User: The target is an Hpt domain-containing protein from Xanthomonadales bacterium.

Target sequence: MSTDQALLELYFESLANRRGELQRGWDELRTGVGDEATVQRIKNHLHQLAGSAGAYGFAGLGDAARTLELVCADWLGAESAARDDVDRFSRRSQGDFDELDYQLEFVLQRAASA

Starting antibody Fv: VH: EVQLVESGGGLIQPGGSLRLSCAASGFILSLAGMSWVRQAPGKGLEWVSVIWDSGNINYADSVKGRFTISRDNSKNTLYLQMSSLRAEDTAVYYCARLYKGHLRYWGQGTMVTVSS VL: DIQMTQSPFTLSASVGDRVTITCRASQSIDNYLNWYQQKPGKAPKLLIYAANILKSGVPSRFSGSESGTDFTLTISSLQPEDFATYYCQQYYDGTFTFGQGTKVEIK

The two are predicted to dock like this:
């Protein structure tokens, strides 16, 4: 296996792991179990996705990650009294999360077929 | 980028048969639910058929027994085999990719005209 | 088949108006309802799914709600690009059924 192929496989493994972590964090928000630390953890995953996806040619994934990252950043940056509860935040942001998950599905399907 | 390109439309006489194709790129068609939706000129949308990622198939009552949805995974292509065509089957036929119960990406359609 | 009764069939409105479009399902469909927008000569575009989830990139002036078997699409302040035909669509029983559509026209 070439060095470039090994790096690409590690990237796909990291995406699969991030998809799992993102879904778990989002489920915590949807059920009201999560908190500010949950949103921060999700944002950190999205920041890394947005920073790397373009380099691998996955512009749609990068754009979806950046969109949801900004939504999380806005929530984290708001005064505590002005913040929605995490379950309400997740409901109004569900469309952005679903787009991200859709883009992750696309990329991971290509990895499986290679 | 996801692309869906329908083809195979045209003019056909009543009672005839026609096969529509929907070539998919940017995703693996066999791992996605896919649907055909049609629209008669100046009319609303009418669902025709769906094939789920599980392989389960459903048809609208208006086409049951006359139309068959299928896919060829080696060509990444969805098909609609239409038989016993009627004037009321005249429509633009769209293929669409399903995601969590909604038709998220649509092709631009292919026109089928059934006329004597 | 589950039938979707959409009203009105045609609606005349001005830019800035609040627009409301209703679909009624012939039976309970939970929240398994989508809304699509279609402009002439173009394929439909998804706006809202699961009754009230806005697709990413759709403006926040669009919203969906439900009450029993009645579903509502609302445009809070109509914009010039919103003049189009709107369709509801159920996906409850493994089939899909569209409403007949509502054409929103400029007054």
């Amino acid at each position: 296996m070439s060095t470039d192929q090994a790096l690409l496989e590690l990237y796909f493994e990291s995406l699969a792991n991030r998809r799992g972590e993102l879904q778990r964090g989002w489920d915590e928000l949807r059920t009201g179990v999560g908190d500010e630390a949950t949103v921060q953890r999700i944002k950190n995953h999205l920041h890394q996705l947005a920073g790397s996806a373009g380099a691998y040619g996955f512009a749609g994934l990068g754009d979806a990650a950046r969109t949801l990252e900004l939504v999380c950043a806005d929530w984290l940056g708001a005064e505590s009294a002005a913040r929605d509860d995490v379950d309400r935040f997740s409901r109004r942001s569900q469309g952005d999360f679903d787009e991200l998950d859709y883009q992750l599905e696309f990329v991971l399907q290509r990895a499986a077929s290679a | 980028e996801v692309q869906l390109v329908e083809s195979g439309g045209g003019l056909i006489q009543p009672g005839g048969s026609l096969r529509l194709s929907c070539a998919a790129s940017g995703f693996i068609l066999s791992l996605a639910g896919m649907s055909w939706v049609r629209q008669a000129p100046g009319k609303g949308l009418e669902w025709v058929s769906v094939i789920w990622d599980s392989g389960n198939i459903n048809y609208a009552d208006s086409v049951k027994g006359r139309f068959t949805i299928s896919r060829d995974n080696s060509k990444n292509t969805l098909y609609l085999q239409m038989s016993s065509l009627r004037a009321e089957d005249t429509a633009v036929y769209y293929c669409a990719r399903l995601y969590k119960g909604h038709l998220r990406y649509w092709g631009q359609g292919t026109m089928v005209t059934v006329s004597s | 088949d589950i039938q979707m009764t959409q009203s009105p069939f045609t609606l005349s409105a001005s830019v800035g108006d609040r627009v409301t479009i209703t679909c009624r399902a012939s039976q309970s469909i939970d929240n398994y309802l989508n809304w699509y927008q279609q402009k002439p000569g173009k394929a439909p575009k998804l706006l809202i799914y699961a009754a009230n989830i806005l697709k990413s990139g759709v403006p926040s002036r669009f919203s969906g709600s439900e009450s029993g078997t009645d579903f509502t699409l609302t445009i809070s302040s109509l914009q010039p690009e919103d003049f189009a035909t709107y369709y509801c669509q159920q996906y409850y029983d493994g089939t899909f059924t569209f409403g007949q559509g509502t054409k929103v026209e400029i007054k």

Advisor: All structures and binding effects here are predictions; none of these binders has been made or tested.

User: What does L:S56E do, counting sequentially along each chain and leaving target residues unprefixed?

Advisor: L:S56E reduces predicted binding. In CDR-L2, L:Ser56 hydrogen-bonds to Asp96 and rests against Asp96 and Glu99. The mutant has no reliable pose, but a long, charged side chain may fit poorly here, particularly an acid beside two acids. The starting design remains the reference.

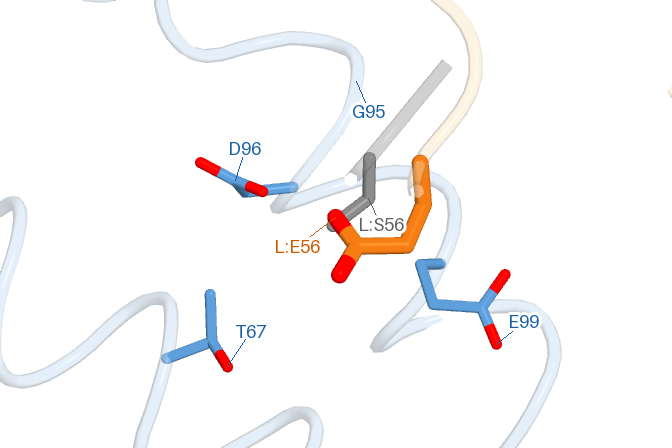
L:S56E near Asp96 and Glu99, with the old side chain gray, the new one orange and target residues blue. Only one of the repeated predictions is pictured each time, with dashes for its possible hydrogen bonds; the text goes by what most predictions agree on, which may be fewer bonds.

User: What about L:Y49R, in the framework?

Advisor: The L:Y49R mutant is predicted to bind more weakly. L:Tyr49 lies against Asp98 and hydrogen-bonds to it. Arginine could in principle pair with that acid, yet no dependable pose emerges, suggesting that charge cannot replace the ring and its hydroxyl.

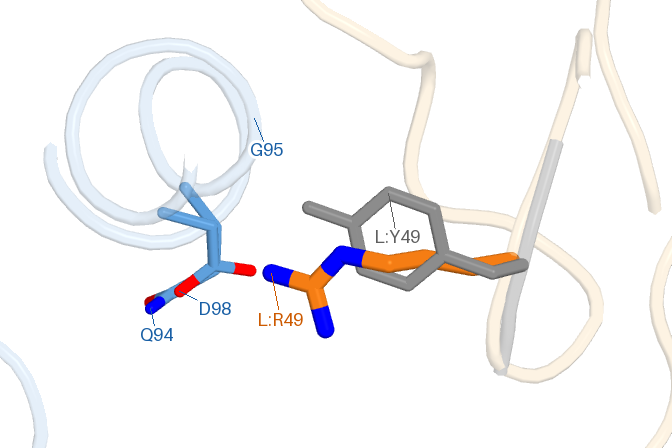
L:Y49R laid onto the earlier pose, with Gln94, Gly95 and Asp98.

User: And L:S56R?

Advisor: L:S56R also gives a poorer predicted binder. Serine's contacts with Asp96 and Glu99 give way to an uncertain pose. Since both charges fare badly, side-chain length may matter more here than the sign of the charge.

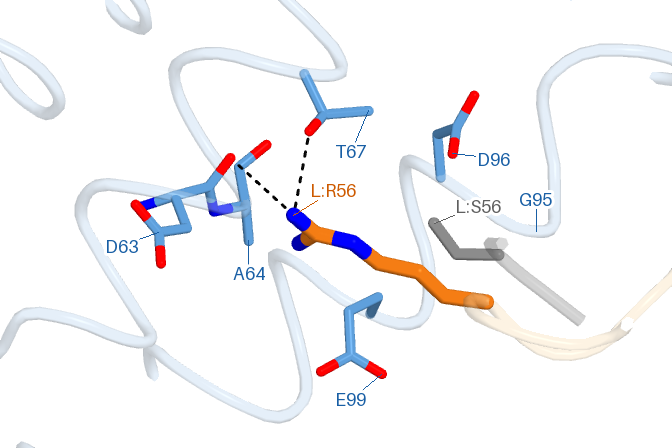
L:S56R with Thr67, Asp96, Glu99 and nearby target residues.

User: How does L:Y49T fare?

Advisor: Predicted binding is reduced with L:Y49T, and the complex cannot be modelled with confidence. Threonine keeps a hydroxyl, but is probably too short to reproduce tyrosine's hydrogen bond and packing with Asp98. L:Tyr49 stays.

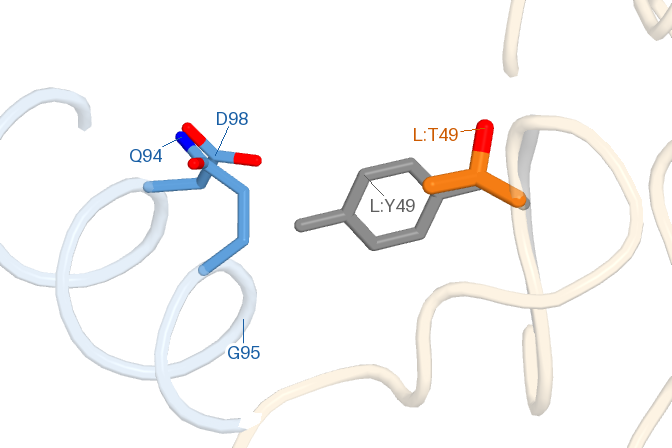
L:Y49T overlaid on the earlier pose, beside Gln94, Gly95 and Asp98.

User: What happens with L:S56A?

Advisor: L:S56A leaves predicted binding essentially unchanged. Alanine loses the contacts with Asp96 but still touches Glu99, while H:Arg97 gains a hydrogen bond to Gln109. Smallness therefore seems more important than the hydroxyl. The reference keeps serine.

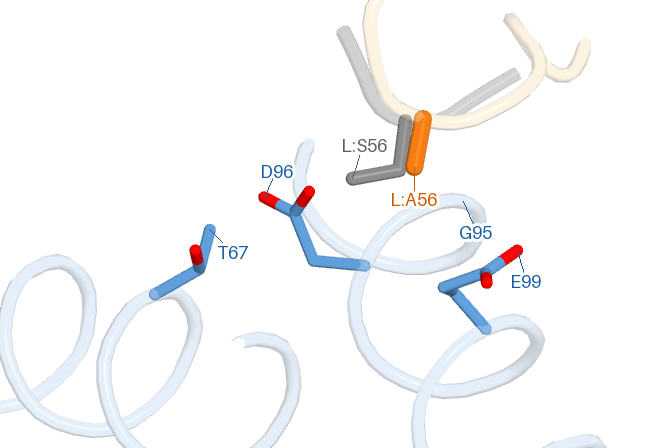
L:S56A among Thr67, Gly95, Asp96 and Glu99.

User: In the heavy chain, what does H:Y99H do?

Advisor: H:Y99H weakens predicted binding. From CDR-H3, H:Tyr99 hydrogen-bonds to Asp101 and the backbone of Asp98, and leans on Tyr102. Histidine's shorter ring may be unable to span these partners, though the mutant's pose is too uncertain to show that.

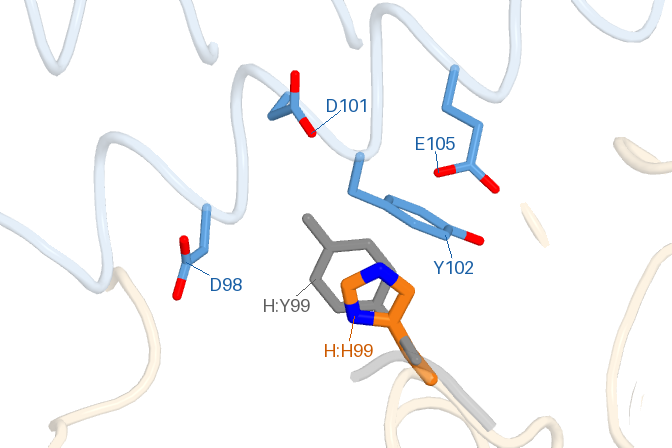
H:Y99H with Asp98, Asp101, Tyr102 and Glu105.

User: And H:Y105K?

Advisor: H:Y105K improves predicted binding and becomes the reference. H:Tyr105, in CDR-H3, packs against Tyr102, which lysine only grazes. Elsewhere, L:Lys55 gains a salt bridge to Glu99, H:Arg97 trades its hydrogen bond to Tyr102 for one to Gln109, and H:Tyr99 loses its bond to the Asp98 backbone. The benefit may come from this rearrangement, or from added positive charge near an acidic surface.

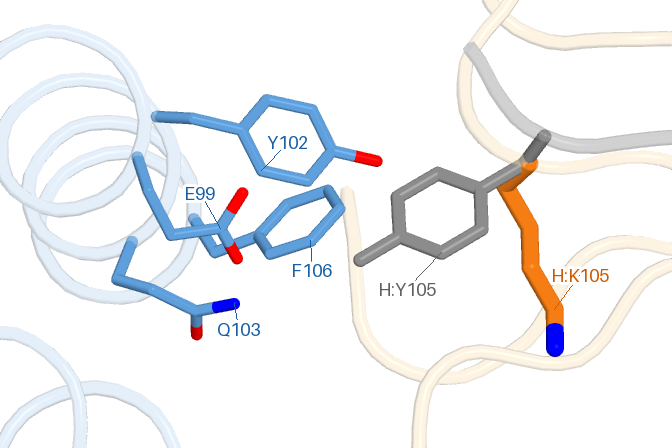
H:Y105K near Glu99, Tyr102, Gln103 and Phe106.

User: What is the effect of L:I53R?

Advisor: With L:I53R, the antibody is predicted to bind much more weakly. L:Ile53 of CDR-L2 sits against Gln94, whereas the mutant finds no convincing pose. Arginine may give up compact packing while bringing positive charge toward the target's Arg91 and Arg92.

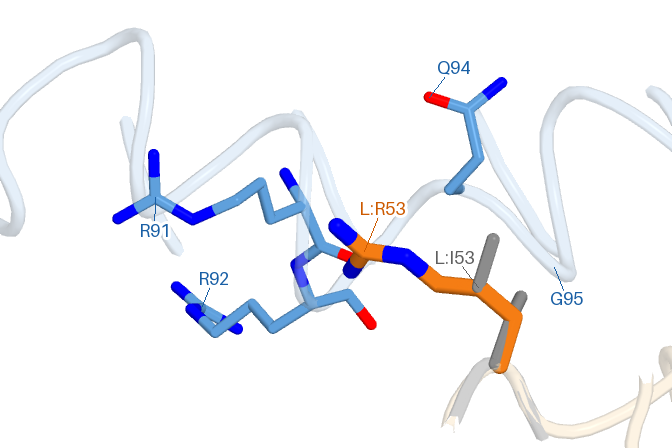
L:I53R placed on the earlier pose, with Arg91, Arg92, Gln94 and Gly95.

User: How about H:R104T?

Advisor: H:R104T sharply reduces predicted binding. H:Arg104, in CDR-H3, forms a salt bridge with Glu99 and lies along Tyr102. No trustworthy pose is found with threonine, which probably lacks the reach for either contact.

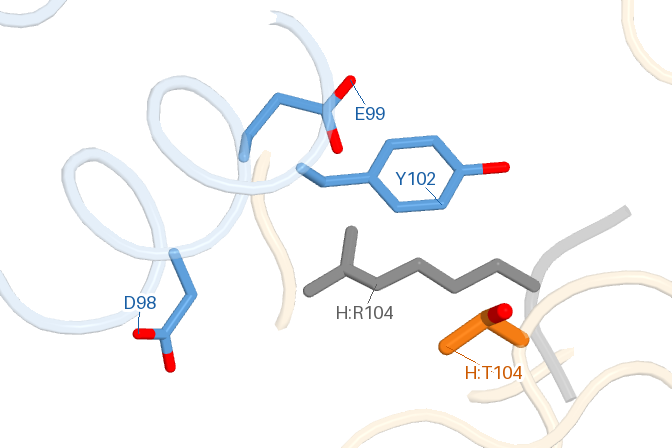
H:R104T with Asp98, Glu99 and Tyr102.

User: And H:R104W at the same position?

Advisor: H:R104W makes a better predicted binder and is carried forward. The salt bridge to Glu99 goes, but tryptophan packs against both Asp98 and Tyr102. A positive charge thus appears unnecessary here, and the broad indole may make up for it by covering more of the helix.

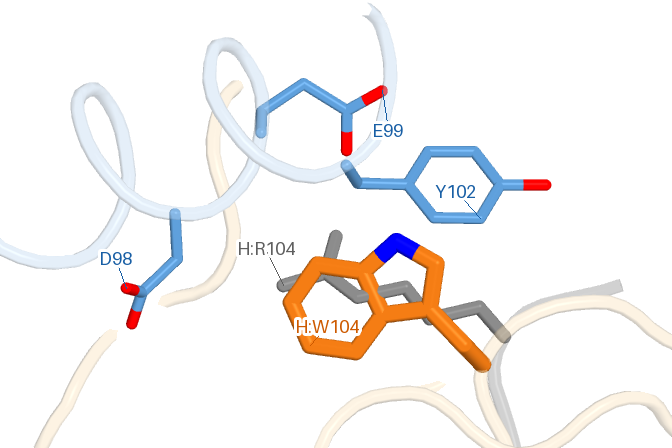
H:R104W beside Asp98, Glu99 and Tyr102.

User: What does H:G26W do?

Advisor: Predicted binding is improved by H:G26W, which joins the reference. In CDR-H1, H:Gly26 only brushes Phe106, Arg110 and Ala111. Tryptophan nestles against Phe12, Phe58, Phe106, Val107 and Arg110, and hydrogen-bonds to the backbones of Phe106 and Val107, while its own backbone bonds to that of Ala111. It probably fills a largely hydrophobic patch that glycine leaves uncovered.

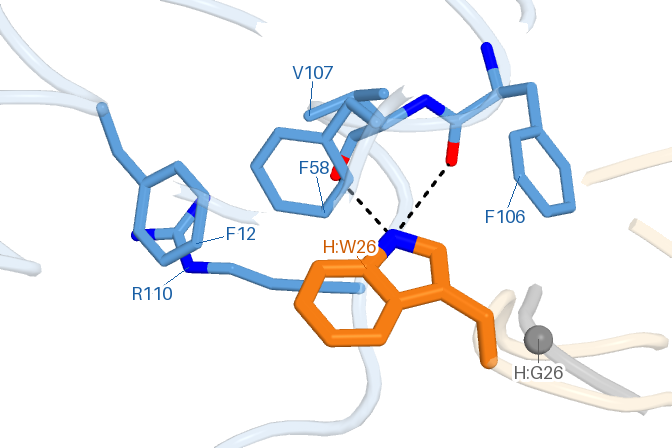
H:G26W with Phe12, Phe58, Phe106, Val107 and Arg110.

User: What about H:L31Y, in the same loop?

Advisor: The H:L31Y mutant is a poorer predicted binder. H:Leu31 packs against Gln109; tyrosine keeps that contact, adds a backbone hydrogen bond to it and reaches Ala112. H:Val2 also gains contact with Phe106. However, H:Gln3 loses its hydrogen bond to Tyr102 and its packing with Phe106, and H:Ile28 loses a backbone bond to Gln109. The larger ring may unsettle its neighbours, so leucine stays.

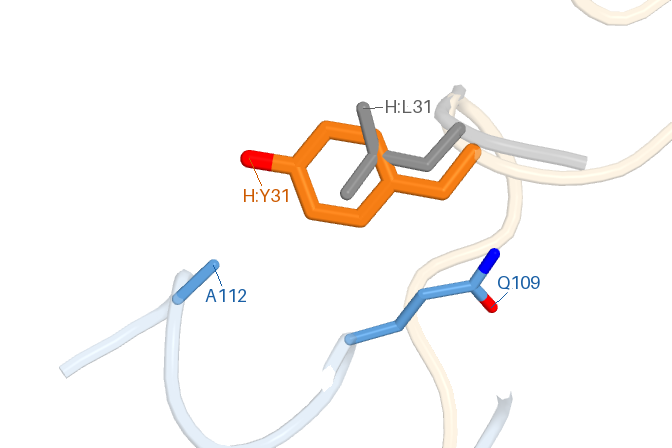
H:L31Y next to Gln109 and Ala112.

User: How does H:W104F compare?

Advisor: H:W104F greatly reduces predicted binding. In the current reference, H:Trp104 packs against Asp98 and Tyr102 and hydrogen-bonds to Glu99; phenylalanine retains only Tyr102. H:Ile28 also loses contacts with Gln109, Arg110 and Ala111, while gaining Ser113. Aromaticity alone seems insufficient. Tryptophan and arginine both offer long reach and an NH donor, a combination that phenylalanine and threonine lack.

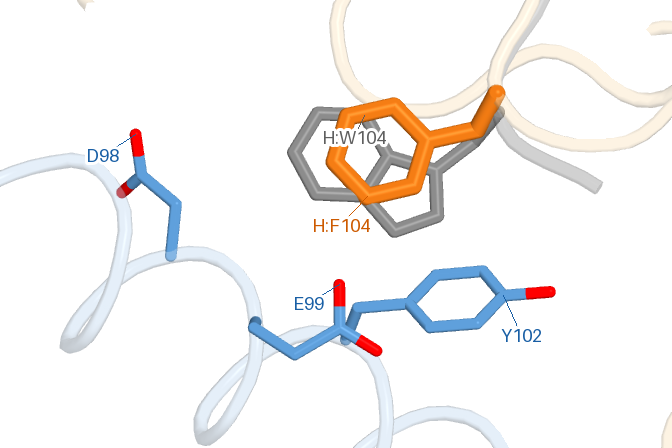
H:W104F with Asp98, Glu99 and Tyr102.

User: And H:G101D?

Advisor: The H:G101D mutant is predicted to bind more tightly and becomes the reference. Neither glycine nor aspartate at this CDR-H3 position touches the target consistently, so the contacts do not explain the gain. An effect on loop shape is one possibility.

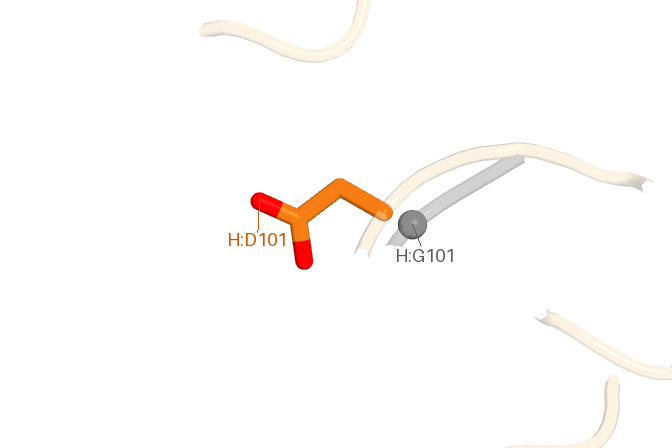
H:G101D, with no target residue close enough to be drawn.

User: What happens with H:I28P?

Advisor: H:I28P gives a far poorer predicted binder. H:Ile28, in CDR-H1, rests on Ala112 and Ser113, while proline just skims Gln109. The antibody shifts on the target, and H:Lys105 loses its packing with Tyr102. Proline constrains the backbone and lacks an amide hydrogen, so it may distort the loop as well as removing isoleucine's contacts.

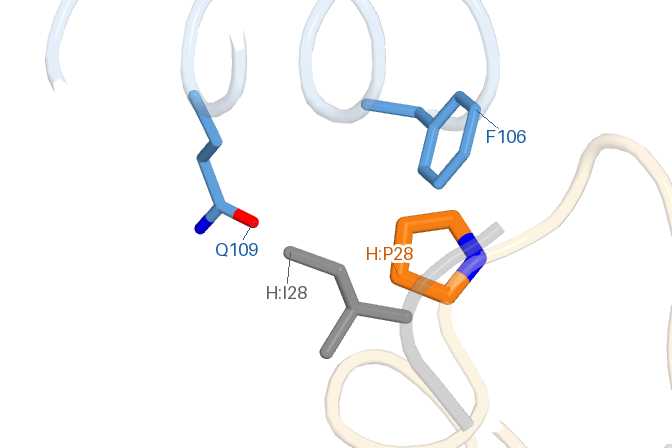
H:I28P with the old binder laid onto the new pose, near Phe106 and Gln109.

User: What does H:Y99W do?

Advisor: Predicted binding is reduced with H:Y99W. Here H:Tyr99 packs against Asp98, Asp101, Tyr102 and Glu105, and hydrogen-bonds to Asp101. Tryptophan loses that bond and the Glu105 contact. H:Leu31 and H:Arg97 also lose their hydrogen bonds to Gln109, and H:Lys105 its packing with Tyr102. Taken with the histidine result, this suggests the site suits tyrosine's particular length and terminal hydroxyl.

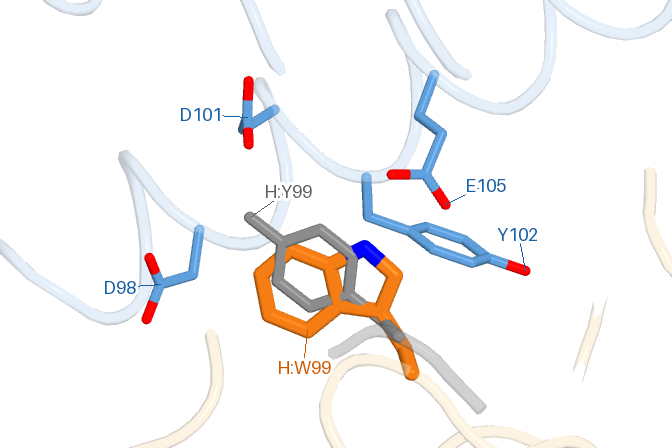
H:Y99W among Asp98, Asp101, Tyr102 and Glu105.

User: Which design is best overall?

Advisor: The one carrying H:G26W/H:G101D/H:R104W/H:Y105K. It is a far better predicted binder than the start, with a confidently modelled interface.

Final sequence: VH: EVQLVESGGGLIQPGGSLRLSCAASWFILSLAGMSWVRQAPGKGLEWVSVIWDSGNINYADSVKGRFTISRDNSKNTLYLQMSSLRAEDTAVYYCARLYKDHLWKWGQGTMVTVSS VL: DIQMTQSPFTLSASVGDRVTITCRASQSIDNYLNWYQQKPGKAPKLLIYAANILKSGVPSRFSGSESGTDFTLTISSLQPEDFATYYCQQYYDGTFTFGQGTKVEIK

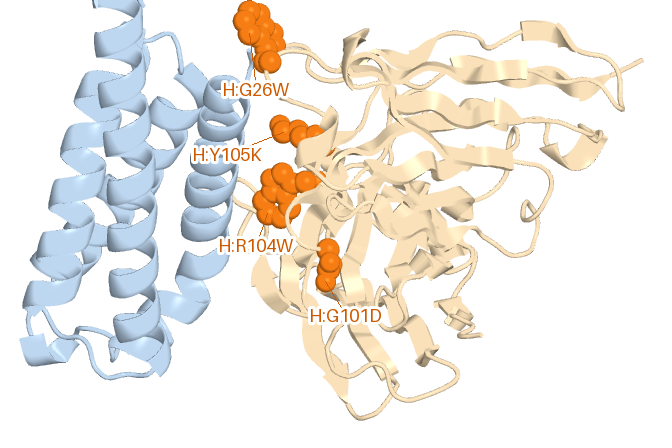
The final complex, with the target pale blue, the binder pale orange and side chains that differ from the start as orange spheres.

User: What does this target want from a binder?

Advisor: The predictions favor covering the helical face from Gln94 to Ala112 with well-fitted rings and a few polar partners. At the centre, H:Tyr99 and H:Trp104 pack against Asp98 and Tyr102, with the tyrosine bonding to Asp101. H:Arg97 pairs with Glu105 and bonds to Gln109. Lysine is preferred over tyrosine at H:105, and aspartate over glycine at H:101, the latter without direct contact.

Toward the target's C-terminus, the favored residues are hydrophobic: H:Trp26 and H:Phe27 on Phe106, H:Ile28 on Ala112 and Ser113, and H:Leu31 on Gln109. H:Trp26 also retains Arg110, though its wider contacts do not persist in the final model. The light chain supplies L:Tyr49 for Asp98, L:Ile53 for Gln94, L:Lys55 for Glu99, and a small residue at L:56.

The predictions argue against long charged side chains at L:49, L:53 and L:56, even beside a target acid. They also disfavor threonine at L:49, threonine or phenylalanine at H:104, histidine or tryptophan at H:99, tyrosine at H:31 and proline at H:28.